# Reading a nanobody interface on a DUF4625 protein

An isoleucine stands out on one strand of the target, a DUF4625 domain-containing protein from Pontibacter, with a short loop beside it and valines and tyrosines nearby. The binder is a nanobody directed at this patch. All complexes here are computed models, and all binding outcomes are predictions rather than measurements.

Target sequence: MNAMKQINRLLLVLFSLSFFACDDDDDDVVVDATPPTVLISSPAAGATFTRSDVIELRAEVRDNVGLAEVRVYITDPNITVRQLSKEGINDFLNDDREKDLDLEITLDATAPTGPYVMTVEAIDEQGNAASHYVSVFVTE

Starting nanobody: QLQLVESGGGLVQAGGSMRLSCAASGTIRGLPMGWHRQAPGKQRELVAKIFLDLAKYDDSVKGRFTISRDNTKNTVYLQMNSLKVEDTAVYYCAAEGLSLSSITYWGQGTQVTVSS

Numbering runs sequentially along each chain, not by an antibody scheme. At the start, the binder's CDR2 residues K49, F51, L54 and K56 surround that isoleucine, target I79. Binder L52 rests against target V117 and Y133, while L98 in CDR3 meets target Y73. Each step mutates the best design so far and is compared with it.

## Step 1

Problem: Summarise the binding consequence of L to P at position 100.

Solution: Predicted binding is greatly enhanced, and the mutation is kept. Neither residue makes a lasting target contact from this CDR3 position, so direct contacts do not explain the gain. The binder changes its pose, and proline, which restricts the backbone, may favor a loop shape that suits the site.

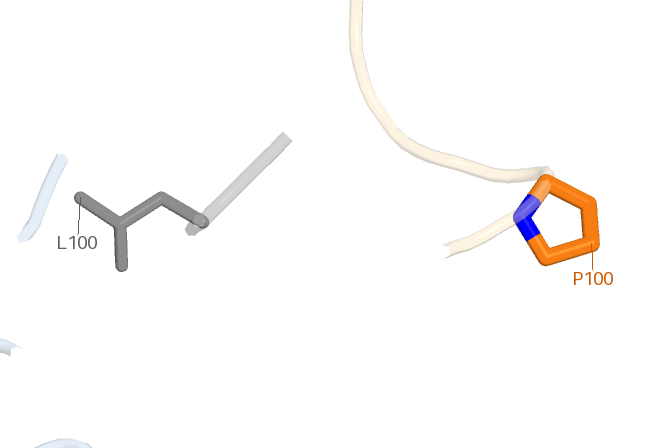
L to P at position 100, with the old binder laid onto the new pose, the old side chain gray and the new one orange; target residues, blue in close-ups, are too distant to appear. Each close-up shows one of several predicted models, with close polar atoms joined by dashes; the discussion ignores those that don't recur across predictions.

## Step 2

Problem: How does F to T at position 51 affect recognition of the target?

Solution: Predicted recognition suffers badly, so F51 stays. Its ring lies against target T75, I79 and V117, whereas the threonine variant cannot be placed reliably. A small polar side chain probably leaves this largely nonpolar patch uncovered.

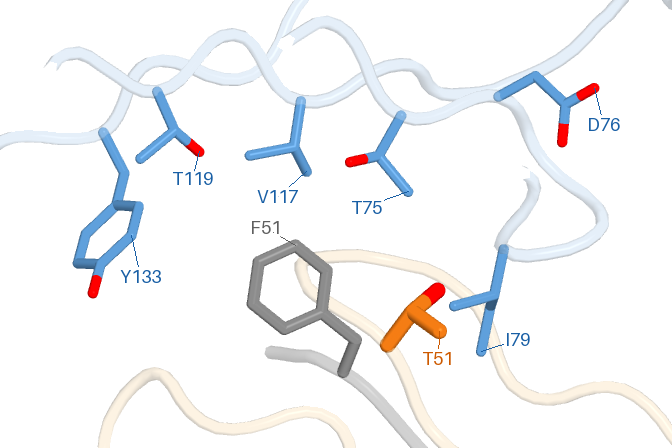
F to T at position 51, laid onto the earlier pose, near target T75, I79 and V117.

## Step 3

Problem: Does L to Y at position 52 do anything to binding at all?

Solution: Yes, it strengthens predicted binding, and Y52 is carried forward. Like leucine, this CDR2 tyrosine contacts target V117 and Y133. The pose adjusts, and binder D53 gains a hydrogen bond to target S135. Since position 52 keeps the same partners, the benefit may come from the overall fit rather than from the ring itself.

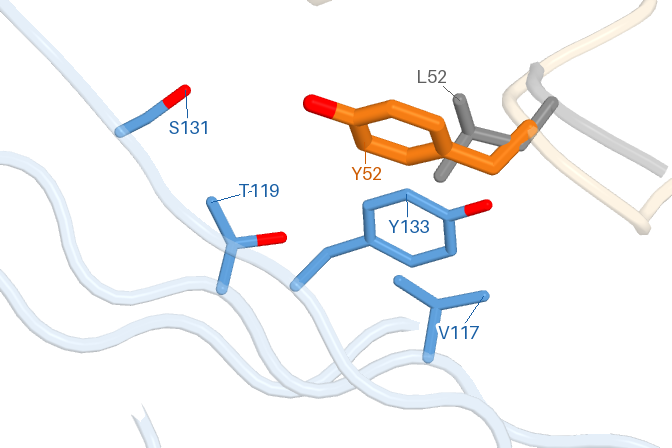
L to Y at position 52, beside target V117 and Y133.

## Step 4

Problem: Summarise the binding consequence of combining P to I at position 32, A to T at position 55 and E to Q at position 96.

Solution: Predicted binding is greatly enhanced, and all three mutations are kept. In CDR1, I32 reaches target I79, where proline had no stable contact. T55 only grazes target P77 and I79, as alanine did, and position 96 still has no regular partner.

As the binder moves, its K49 gains a hydrogen bond to the target's I79 backbone, its D53 loses the bond to target S135, and its K56 leaves I79. The added nonpolar contact from I32 is a plausible benefit, but no mutation can be credited alone.

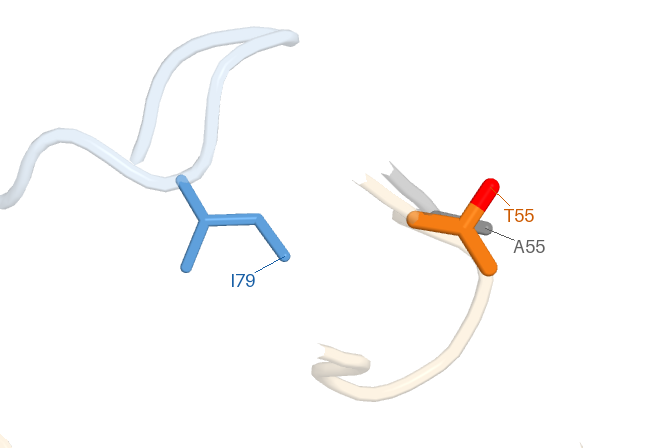
A to T at position 55, beside target I79.

## Step 5

Problem: What happens to recognition with I to L at position 32, L to Y at position 54 and S to L at position 99?

Solution: Predicted recognition suffers severely, and the set is dropped. Beforehand, binder I32 touches target I79, binder L54 nestles among target T75, I79, P115 and V117, and the binder's S99 backbone hydrogen-bonds to target Y73. Afterwards, no dependable pose emerges. Tyrosine may crowd the space that L54 fills, although either other mutation could contribute.

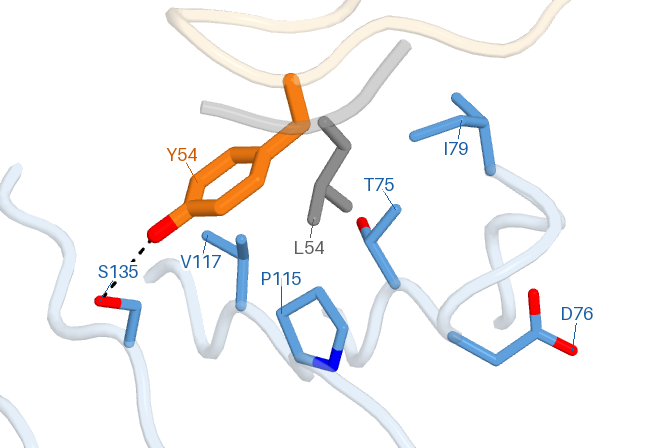
L to Y at position 54, among target T75, I79, P115 and V117.

## Step 6

Problem: Does T to V at position 55 do anything to binding?

Solution: Not really, it is predicted to be neutral, and T55 stays. Both side chains only skim target P77 and I79, so exchanging a hydroxyl for a methyl probably matters little here. Binder K56 regains contact with target I79 without evident benefit.

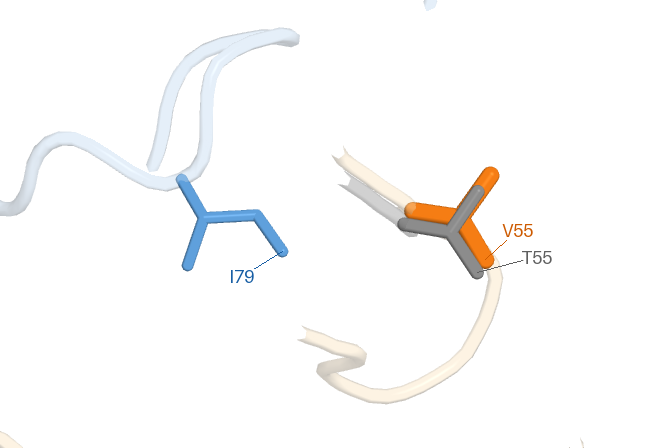
T to V at position 55, next to target I79.

## Step 7

Problem: Summarise the binding consequence of R to T at position 29, F to Y at position 51 and S to E at position 99.

Solution: Predicted binding is essentially unaltered, and none is kept. In an altered pose, binder position 29 loses its faint contact with target Y133. Binder Y51 preserves the ring contacts with target T75, I79 and V117 and adds a hydrogen bond to T119.

Binder E99 trades the backbone bond to target Y73 for a salt bridge with target R71, but also approaches the target's negatively charged E69. Gains and costs may cancel.

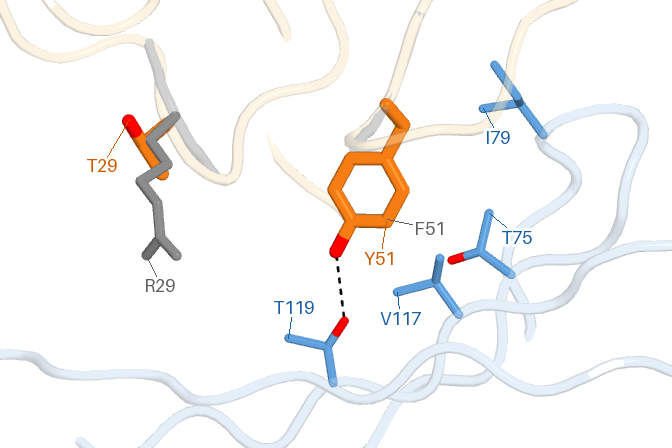
F to Y at position 51 and R to T at position 29, with the old binder laid onto the new pose, near target T75, I79, V117 and T119.

## Step 8

Problem: Can you explain the effect of P to Y at position 100 on recognition?

Solution: Predicted recognition looks essentially the same, so P100 remains. Proline brushes target Q83, while tyrosine finds no consistent partner. The pose changes, and binder D53 bonds to target S135. Since tyrosine does about as well, proline's rigidity alone is unlikely to explain its earlier advantage over leucine.

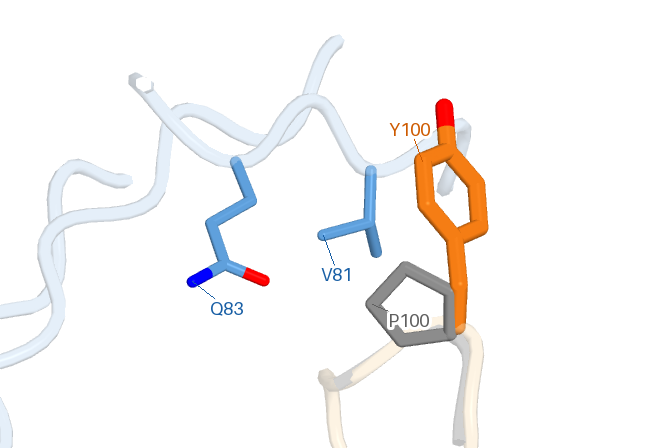
P to Y at position 100, with target V81 and Q83.

## Step 9

Problem: Does I to T at position 50 make any difference to binding?

Solution: Not really, the prediction is neutral, and I50 stays. Either residue makes only glancing contact with target I79, which may be why a polar replacement is tolerated. Binder D53 gains a hydrogen bond to target S135 and binder K56 meets target I79, with no clear advantage.

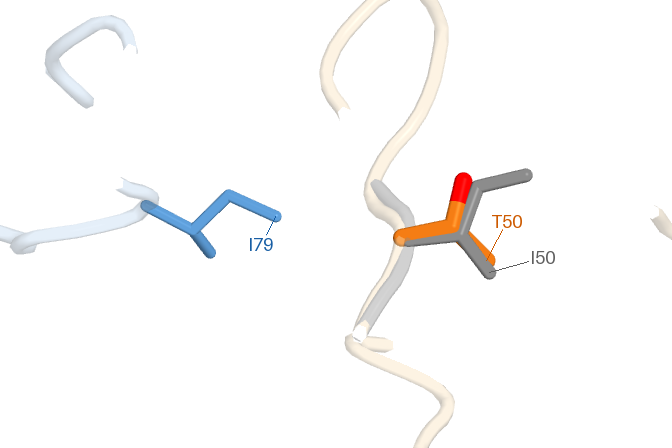
I to T at position 50, with the old binder laid onto the new pose, near target I79.

## Step 10

Problem: Summarise the binding consequence of K to W at position 49.

Solution: Predicted binding is reduced, so K49 is retained. Lysine both leans on target I79 and donates a hydrogen bond to its backbone. Tryptophan keeps the nonpolar contact but loses the bond, and the binder repositions, bringing its K56 against I79. The missing bond, the ring's bulk or both may account for the decline.

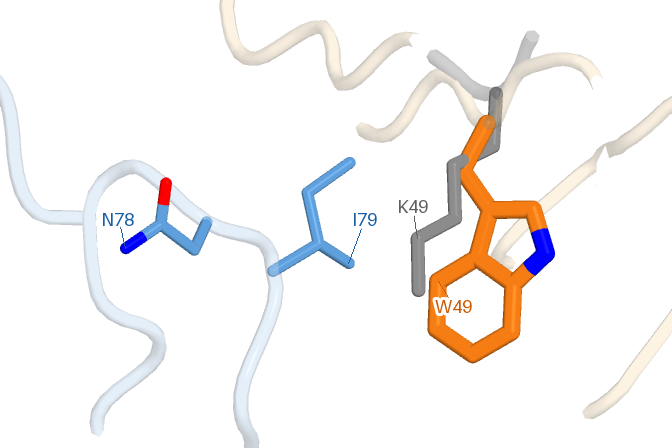
K to W at position 49, beside target N78 and I79.

## Step 11

Problem: How does recognition respond to Y to S at position 52, L to H at position 54 and T to F at position 55?

Solution: Predicted recognition suffers greatly, and the best design so far stands. Binder S52 keeps target Y133 but loses V117. Binder H54 holds target P115 and V117 and bonds to S135, yet gives up T75 and I79. Binder F55 merely grazes target I79.

The pose moves, and binder K56 bonds to target N78. The new polar contacts seem a poor exchange for the lost packing, though the mutations' effects cannot be separated.

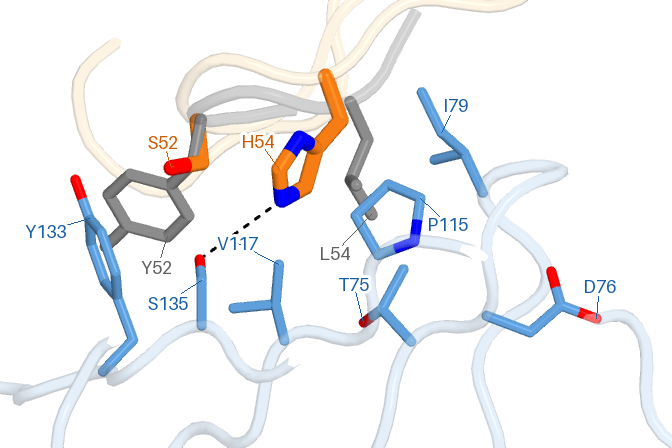
L to H at position 54 and Y to S at position 52, with target T75, I79, P115, V117, Y133 and S135.

## Step 12

Problem: Do I to Y at position 50, Y to V at position 52 and T to W at position 55 together do anything to binding?

Solution: Not really, the set is computed to be neutral and is not adopted. Binder V52 still reaches target V117 and Y133, and binder D53 bonds to target S135. Positions 50 and 55 remain at the fringe of target I79, which probably leaves room for their large rings.

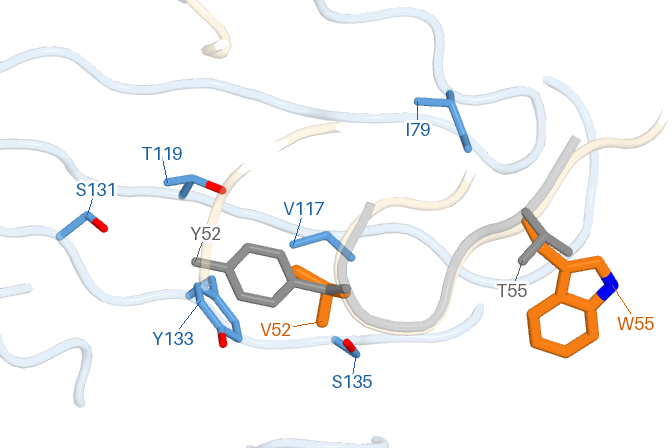
Y to V at position 52 and T to W at position 55, with target I79, V117 and Y133.

## Step 13

Problem: Summarise the binding consequence of Y to K at position 52, D to V at position 53 and S to P at position 99.

Solution: Expected binding is about the same, and none is carried forward. Binder K52 maintains contact with target V117 and Y133, presumably through its hydrocarbon stem. Binder V53 lightly touches target V117 and S135, where aspartate had no lasting contact.

Binder P99 keeps the backbone bond to target Y73 and adds packing against Y73 and V81. In the changed pose, binder P100 meets target R71 but binder L98 loses target T119, possibly offsetting the gains.

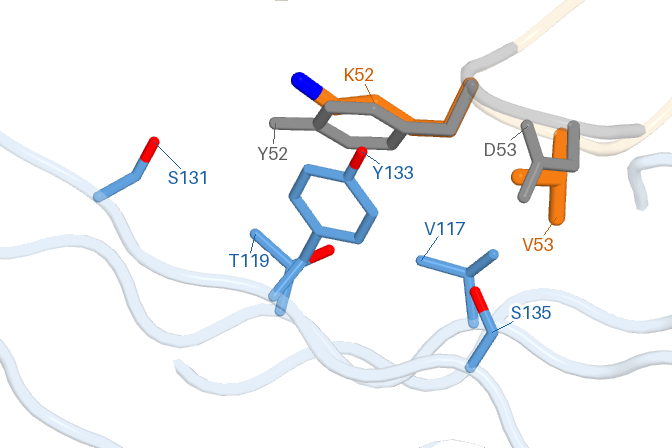
Y to K at position 52 and D to V at position 53, near target V117, Y133 and S135.

## Step 14

Problem: What effect does S to G at position 99 have on recognition?

Solution: Modelled recognition looks essentially the same, and S99 stays. Its backbone bond to target Y73 gives way to a faint contact, while binder K56 settles against target I79. Neither the serine side chain nor that bond appears essential.

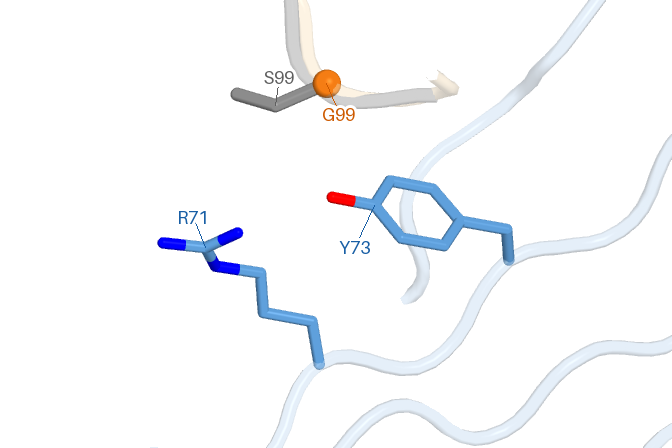
S to G at position 99, with target R71 and Y73.

## Step 15

Problem: Does Y to R at position 52 change binding at all?

Solution: Not really, it is predicted to be neutral, so Y52 remains. Arginine lies against the same target residues, V117 and Y133. The pose alters, with binder K56 bonding to target N78 and touching I79. An aromatic ring seems unnecessary at position 52, and the contacts leave leucine's poorer showing unexplained.

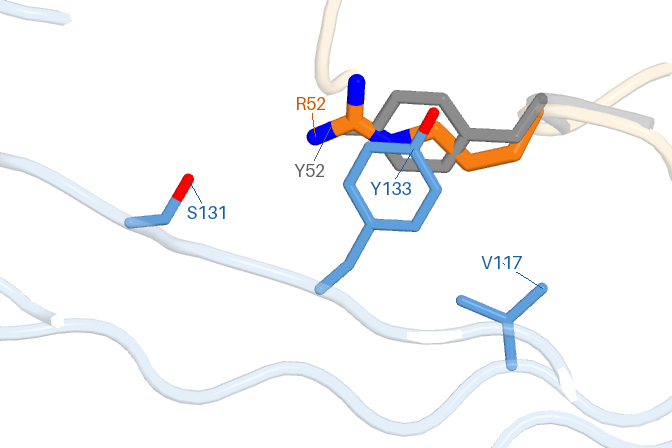
Y to R at position 52, with the old binder laid onto the new pose, near target V117, S131 and Y133.

## Step 16

Problem: Summarise the binding consequence of S to P at position 99 alone.

Solution: Predicted binding is effectively unaltered, and S99 is retained. Proline preserves the backbone bond to target Y73 and presses against Y73 and V81. Binder Y52 gains a hydrogen bond to target S131, and binder D53 bonds to and rests on target Y133.

However, binder K49 loses its bond to the target's I79 backbone, and binder F51 and L98 lose target V117 and T119, respectively. Contacts appear to be redistributed without a net gain.

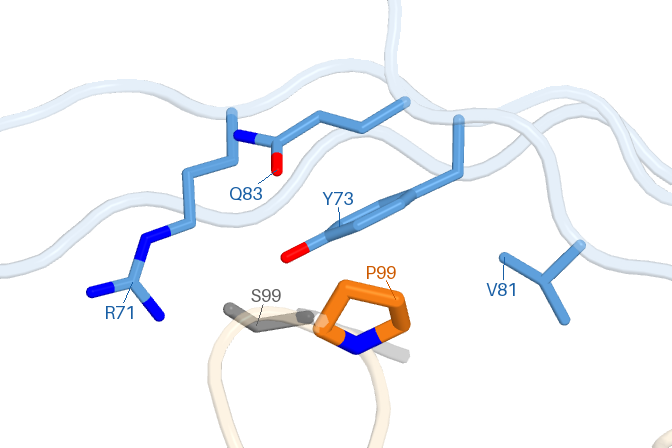
S to P at position 99, with target R71, Y73, V81 and Q83.

## What this target wants from a binder

The best design overall comes from step 4. It has a confidently modelled interface and is predicted to bind far better than the start. It carries P to I at position 32, L to Y at position 52, A to T at position 55, E to Q at position 96 and L to P at position 100.

Final nanobody: QLQLVESGGGLVQAGGSMRLSCAASGTIRGLIMGWHRQAPGKQRELVAKIFYDLTKYDDSVKGRFTISRDNTKNTVYLQMNSLKVEDTAVYYCAAQGLSPSSITYWGQGTQVTVSS

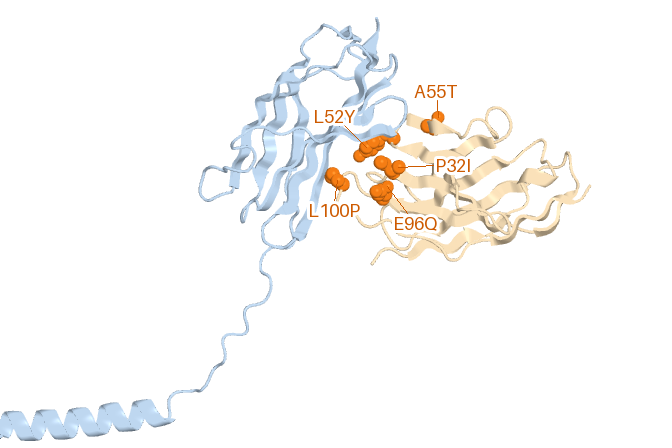
The final complex, with the target pale blue, the binder pale orange and side chains that differ from the start as orange spheres.

The predictions favor nonpolar cover over target T75, I79, P115 and V117. The binder supplies it with an aromatic ring at position 51, leucine at 54 and isoleucine at 32, although the last two are never varied alone. Lysine at 49 adds a hydrogen bond to the target's I79 backbone. On the flanks, binder K56 meets target N78, and binder L98 covers target Y73, V81 and T119.

Binder position 52 does well spanning target V117 and Y133 with tyrosine or arginine, or with valine or lysine in combinations. Position 100 favors proline or tyrosine over leucine, while 50, 55 and 99 accept varied side chains.

The predictions argue against threonine at 51, tryptophan at 49 and the combinations that replace L54 with tyrosine or histidine. They favor preserving the packing around target I79 over adding hydrogen bonds at the rim.